Designing a minibinder against a Pararhodobacter marinus N-acetyltransferase

This site on the Pararhodobacter marinus N-acetyltransferase posed a problem of mixed chemistry. Its mostly helical surface set small hydrophobic side chains, which favor burial, among charged and amide groups, which need water or a polar partner.

Target: MTDDSLRPAAEALYLALKDDPFYAALEAVADRPDGPREAMLRYYLASMAEAERFGLLSLAPGKARGAAIWWLPQPPAIRDEKAVAQQAALQAAIGSRGRALYNRICAFMSDASADLTAQGDWYLSILGLHPDDQGQGLGRALIEPMIARADAEGAATYLETFVPRNHAFYRRLGYREAGAFTEPETDSRYSLMRRPAGG

Starting binder, 83 residues: SDDDDEDEAFAKFFLKVLERARELVEEAGGEDAEELLRAIDIMLEQVRRGEMPRSSLSKQLKELTSETLFEIVLEAYREVAAE

Here is the predicted structure of the unmutated complex.
């Protein structure tokens, strides 16, 4: 699928996530000639392309705009291949300061999750819908099929969220808070929410 | 042990990458060439001494915060991996 066909979803993710402390911090340090908005759009496009190659990508149905990106367990060689591709994509999309910030935040979050998750867990990395498409049950439609698939494979799923109003949404899907942390680069609280296989 | 064999194989591979990166800097030249060569030579020495604790390219790339050095090492990697 071409970048042109995915651009509406990338724009939806930008609008949905622009006030999220993690993505706002990346945008603030993105140092590309065409400006921080275009840098973040490239980041979202690259993330969707990475998901098509190494993970799972769901797009909002019909004319709705949005996406969900999942990472599944991979053998170590594949995980390194993915991580190398990601480093190259981060550099190209948001520049060296953005890439370094991304790496520091993700290292903290990975360390924080290590004792709360299992090696076989599926990770919901990105979820967003265009603001005009929110409030219509489409968030559930985006992630519920993958949750059902994880259940069929005996896998738990987890996510991190900086957005307290999303807790009720995830709780209705069977997620429970497993821990809460203050991320030091953004000085922002987030929750790790986990759903056991079978809900 | 199998882990020691994998680390030795990675070290040999990464030496090739760093040696190619060094050649790319020498070929391009420029004001920053001496600084870049010095940085690459430090990494070469670390690998040769067995001081690379992890056998993973992505971990080495994450440690490269300089934009120019990252791009050079990544380009060298792509050339060596394509051989």
């Amino acid at each position: 699928m071409t970048d042109d066909s995915l651009r509406p979803a990338a724009e939806a993710l930008y609008l949905a996530l622009k006030d999220d402390p993690f993505y706002a911090a990346l945008e603030a340090v993105a140092d590309r000639p065409d400006g921080p908005r275009e840098a973040m759009l490239r980041y979202y496009l690259a993330s969707m392309a990475e998901a098509e190659r190494f993970g799972l990508l769901s797009l909002a149905p019909g004319k709705a705009r949005g996406a969900a990106i999942w990472w599944l367990p991979q053998p170590p060689a594949i995980r390194d291949e993915k991580a190398v591709a990601q480093q190259a994509a981060l550099q190209a999309a948001i520049g060296s300061r953005g890439r370094a910030l991304y790496n520091r935040i993700c290292a903290f979050m990975s360390d924080a999750s290590a004792d709360l998750t299992a090696q076989g867990d599926w990770y919901l990395s990105i979820l967003g819908l265009h603001p005009d498409d929110q409030g219509q049950g489409l968030g559930r439609a985006l992630i519920e099929p993958m949750i059902a698939r994880a259940d069929a494979e005996g896998a738990a799923t987890y996510l991190e969220t900086f957005v307290p109003r999303n807790h009720a949404f995830y709780r209705r899907l069977g997620y429970r808070e497993a821990g809460a942390f203050t991320e030091p680069e953004t000085d922002s609280r987030y929750s790790l929410m986990r759903r056991p296989a079978g809900g | 042990s199998d882990d020691d064999d994998e680390d030795e194989a990675f070290a040999k591979f990464f030496l090739k990458v760093l040696e190619r990166a060094r050649e790319l800097v020498e070929e391009a030249g420029g004001e920053d060439a001496e600084e870049l060569l010095r940085a690459i030579d430090i990494m070469l020495e670390q690998v040769r001494r067995g001081e690379m604790p992890r056998s993973s390219l992505s971990k080495q790339l994450k440690e490269l915060t300089s934009e120019t050095l990252f791009e050079i090492v990544l380009e060298a990697y792509r050339e060596v991996a394509a051989e």

The site comprised target D80, A83, V84, Q87, A88, Q91, S96, R99 and N103 on helices, plus R32 in a loop. All structures and outcomes here were computed from models of the interface, not measured. Edits were always in the binder, and each mutant was built on and compared with the incumbent, the best design so far.

Mutant 1 was S56H/K62Q/L74I. Binder S56 had hydrogen-bonded to target D80, K62 had rested against target Q87 and N103, and L74 against target A88. Predicted binding was reduced. H56 made no stable contact, Q62 kept only N103, and I74 merely grazed the target. Binder S58 also lost its bonds to D80, so leaving that carboxylate without partners may have been costly.

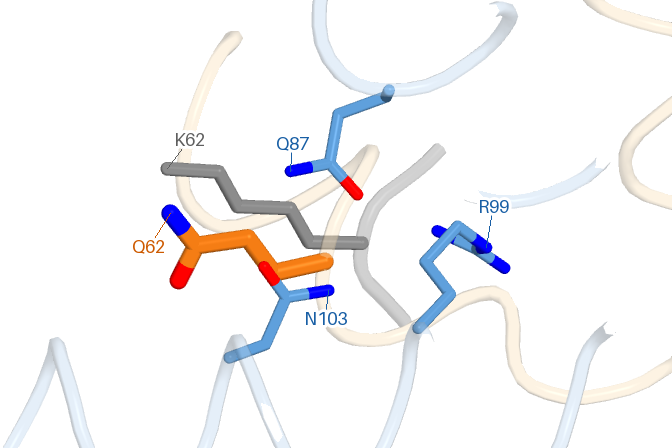
K62Q near target Q87, R99 and N103, with the old side chain gray, the new one orange and target residues blue. In every panel, a dashed line is a polar contact in that particular model; the description keeps to bonds found in a majority of the models.

Mutant 2 was E31S/S58A/L74Q. Binder S58, on helix 3, had hydrogen-bonded to target D80 and lain against A83 and V84; L74 had covered target A88, and E31 had no lasting contact. Predicted affinity was much lower. No reliable pose emerged, though a polar glutamine plausibly suited A88's methyl group poorly.

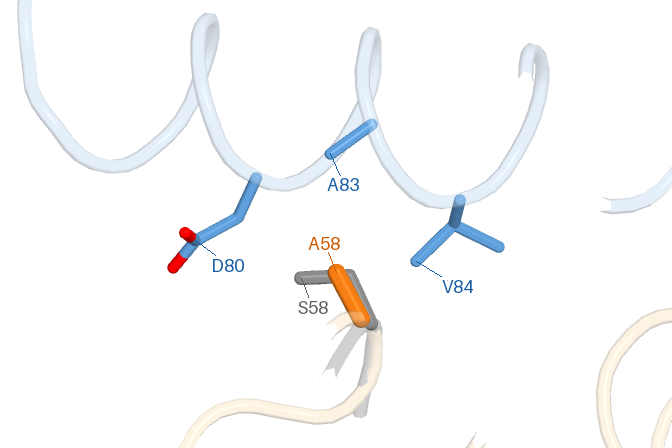
S58A beside target D80, A83 and V84.

Mutant 3 was I42E/L57F/I72V. Of these, only L57 had engaged the target, at V84. The modelled interface improved, and this became the incumbent. F57 still met V84, and binder L61 additionally reached target Q87. The larger ring may have filled that hydrophobic patch better, though the other edits could have contributed.

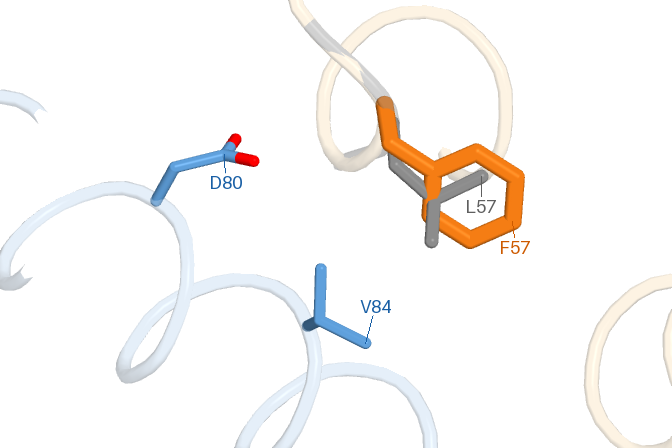
L57F beside target D80 and V84.

Mutant 4 was F57L/K62M/L64F/Y77F. Binder F57 and Y77 had flanked target V84, K62 had met target Q87 and N103, and the backbone of loop residue L64 had bonded to target R99. It was a far poorer predicted binder. With no trustworthy placement, the cause could not be assigned.

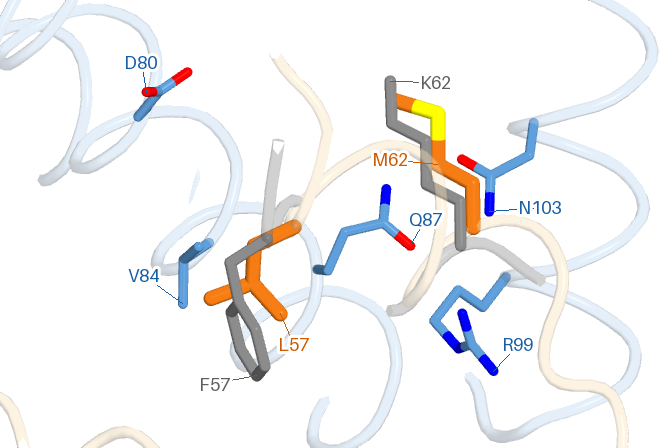
K62M and F57L with target D80, V84, Q87, R99 and N103.

Mutant 5 was G30S/L44I/S58A. Only S58 had consistently touched the target, at D80, A83 and V84. The combination was predicted to diminish binding. A58 just brushed A83, and binder R54 formed a salt bridge with D80, while the bond from binder S56 to D80 and the salt bridge from binder E67 to target R32 disappeared. The binder seems to have shifted.

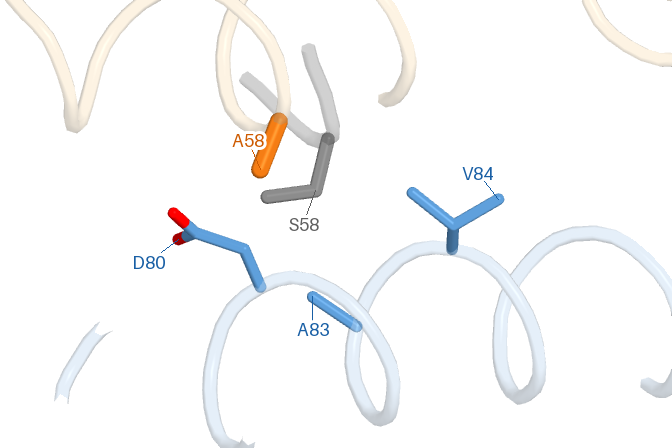
S58A with target D80, A83 and V84.

Mutant 6 was S58L/K62V/R78D. Binder S58 had bonded to target D80, K62 had lain along target Q87 and N103, and R78 had skimmed target A88. The modelled interface deteriorated sharply. V62 added backbone bonds to target R99 and N103, and binder R54 paired with D80. However, L58 pressed on D80 without bonding, binder S56 lost D80, and F57 left target V84. Leucine was probably too bulky here.

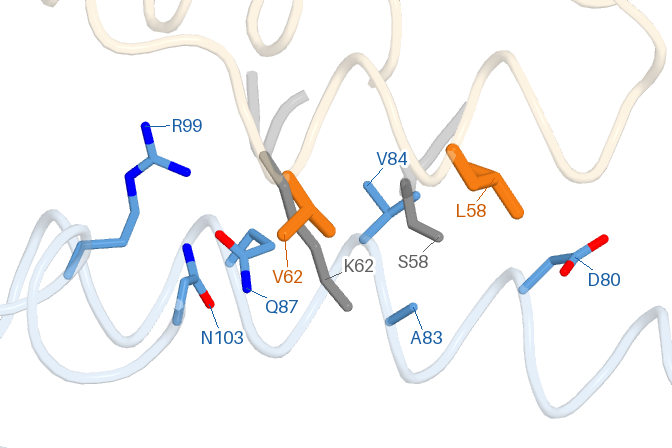
K62V and S58L with target D80, A83, V84, Q87, R99 and N103.

Mutant 7 was V25I/L37V/S58A/L61F. Binder S58 had engaged target D80, A83 and V84, while L61 had covered target V84 and Q87 and bonded through its backbone to R99. The other two had no regular contact. Predicted affinity was lower. F61 kept the packing but lost R99, and the rearrangement of mutant 5 recurred, suggesting a similar displacement.

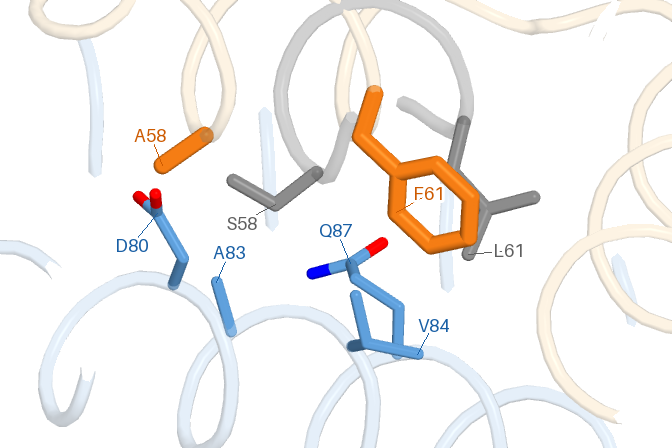
L61F and S58A near target D80, A83, V84 and Q87.

Mutant 8 was S56V/K62V/E75K/E79T. Binder S56 had bonded to target D80 and K62 had touched target Q87 and N103; neither glutamate had a stable partner. Predicted binding was greatly reduced. V62 preserved that packing, but V56, lacking a hydroxyl, lost D80. This bond was the likeliest explanation, although replacing two acids could also have hurt.

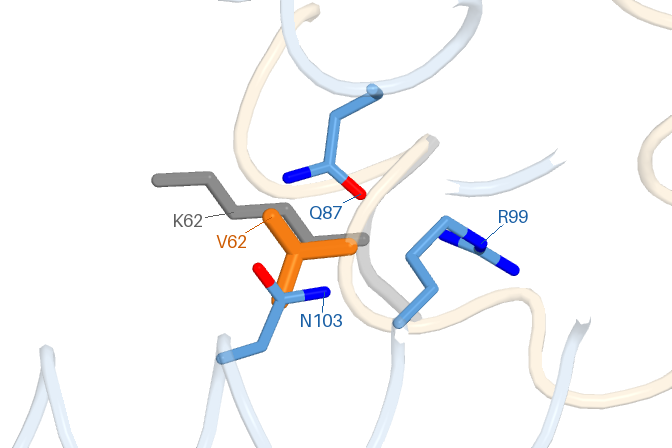
K62V near target Q87, R99 and N103.

Mutant 9 was F14L/S58A/Q60I/L64I. Binder S58 had contacted target D80, A83 and V84, and L64's backbone had held target R99; F14 and Q60 had no persistent contact. This was a better predicted binder and replaced the incumbent. A58 retained the backbone bond to D80 and the packing, and I64 kept R99, although the bridge from binder E67 to target R32 lapsed. The hydroxyl at 58 was apparently dispensable in this background. Perhaps the accompanying edits steadied helix 3, since the contacts revealed no obvious gain.

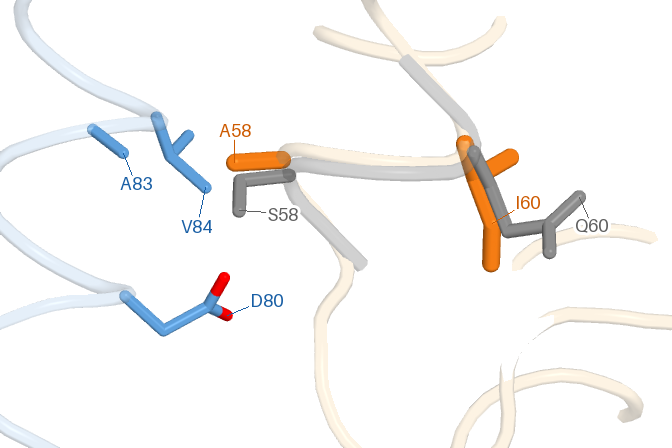
S58A and Q60I with target D80, A83 and V84.

Mutant 10 was D32G/S56V/F57L/R78K. Binder S56 and the F57 backbone had bonded to target D80, F57 had also covered target V84, and R78 had grazed target A88. Binder D32 had no stable contact. Predicted affinity fell steeply. L57 kept V84, but neither it nor V56 bonded to D80, and binder A58 slipped off V84. Binder F10 now touched D80, presumably a poor substitute for hydrogen bonds.

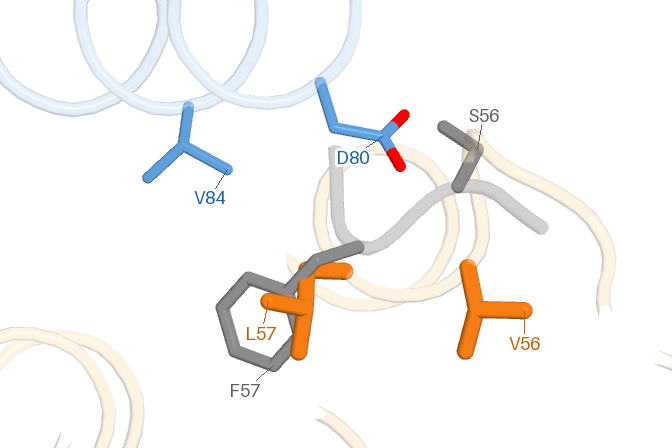
F57L and S56V beside target D80 and V84.

Mutant 11 was F57N/L61R/K62R. Binder F57 and L61 had shielded target V84, with backbone bonds to D80 and R99 respectively, and K62 had met target Q87 and N103. The edits were predicted to diminish binding severely. The pose was uncertain, but polar groups likely fitted badly over V84, and target R99 may have repelled R61.

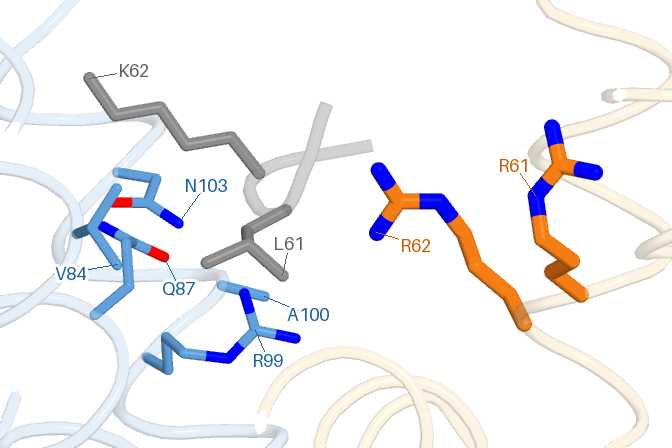
L61R and K62R, overlaid on the incumbent's pose, with target V84, Q87, R99, A100 and N103.

Mutant 12 was S56H/A58L/E67V/Y77V. Binder S56 and A58 had bonded to target D80, Y77 had leaned on target V84, and E67 had lightly touched target R32, Q91 and S96. It proved a much poorer predicted binder. No dependable pose was found; crowding around D80 was one possible cause.

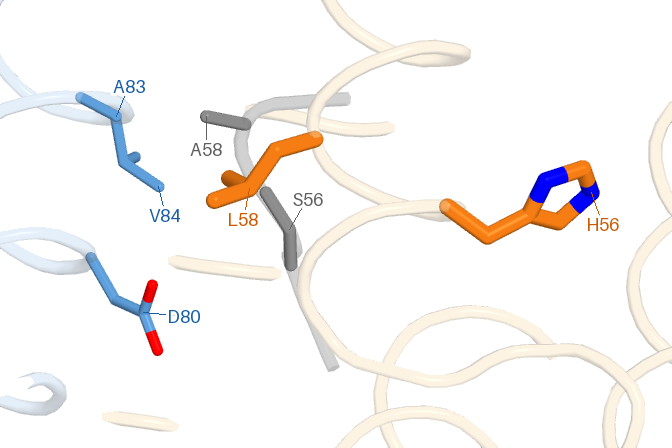
A58L and S56H near target D80, A83 and V84.

Mutant 13 was E19K/A58L/K62V/R78E. Binder A58 had nestled against target D80, A83 and V84, K62 against target Q87 and N103, and R78 faintly against target A88. E19 had no lasting partner. Predicted binding dropped markedly. L58 retained only A83 and V62 only N103, while binder positions 56 to 58 lost their bonds to D80. Again, leucine seemingly pushed this segment away.

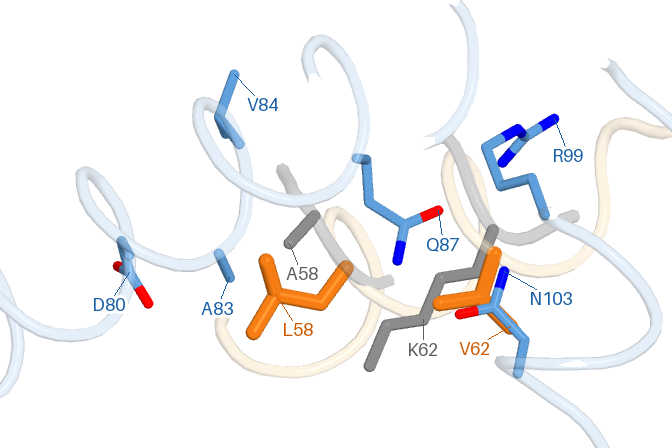
A58L and K62V with target D80, A83, V84, Q87, R99 and N103.

Mutant 14 was S55D/L61K/K62L/F70D. Binder S55 had skirted target D80, L61 and K62 had spanned target V84 to N103, and F70, on helix 4, had covered target Q87, A88, Q91 and R99. The modelled interface deteriorated badly. No credible pose remained. Charges replacing the hydrophobic L61 and F70, plus an acid near D80, were all plausible culprits.

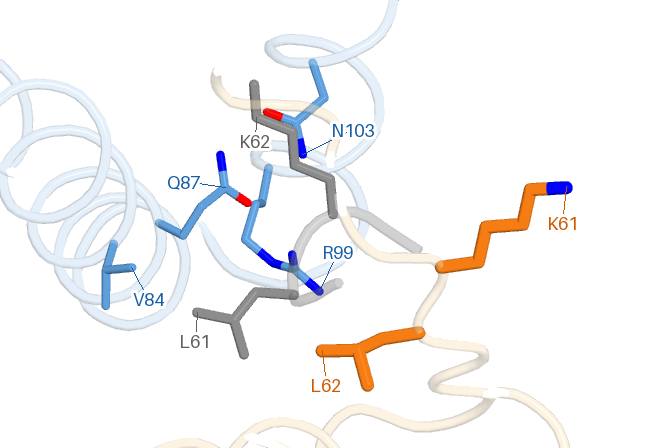
L61K and K62L, overlaid on the incumbent's pose, with target V84, Q87, R99 and N103.

Mutant 15 was D5E/G30S/E34P/E71L. None of these residues had a sustained contact with the target. Predicted binding was improved, and the edits were kept. The new residues made no steady contacts either, but binder E67 regained its salt bridge with target R32. The benefit was probably indirect, perhaps through the positioning of helix 4.

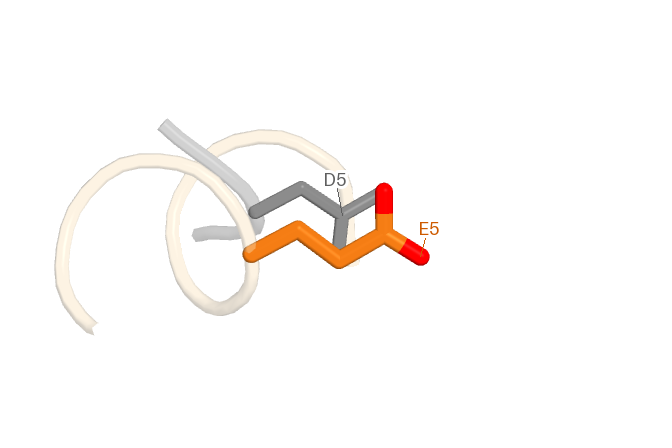
D5E, with no target residue near enough to draw.

Mutant 15 was the overall best, combining its edits with those of mutants 3 and 9. It had a confidently modelled interface and was a far better predicted binder than the start.

Final binder: SDDDEEDEAFAKFLLKVLERARELVEEAGSEDAPELLRAIDEMLEQVRRGEMPRSSFAKILKEITSETLFLVVLEAYREVAAE

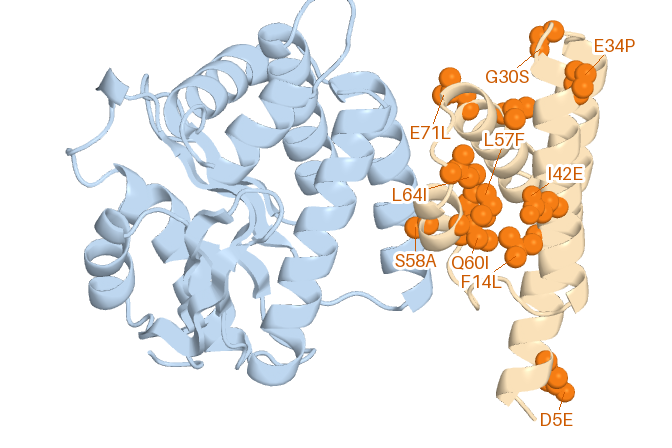
The final complex, with the target pale blue, the binder pale orange and side chains changed from the start as orange spheres.

Since edits always came in groups, the lessons remain inferences. The predictions favored a close fit around target D80, with a serine hydroxyl at binder 56, backbone bonds from 57 and 58, and a small side chain at 58, where alanine worked only in some backgrounds. They favored hydrophobic cover over target V84 and A88 from binder F57, L61, F70, L74 and Y77. On the polar side, they favored binder K62 along target Q87 and N103, backbone bonds from 61 and 64 to target R99, and an acid at 67 facing target R32. The models argued against replacing S56 or K62, adding bulk at 58, and putting polar or charged side chains at 57, 61, 70 or 74.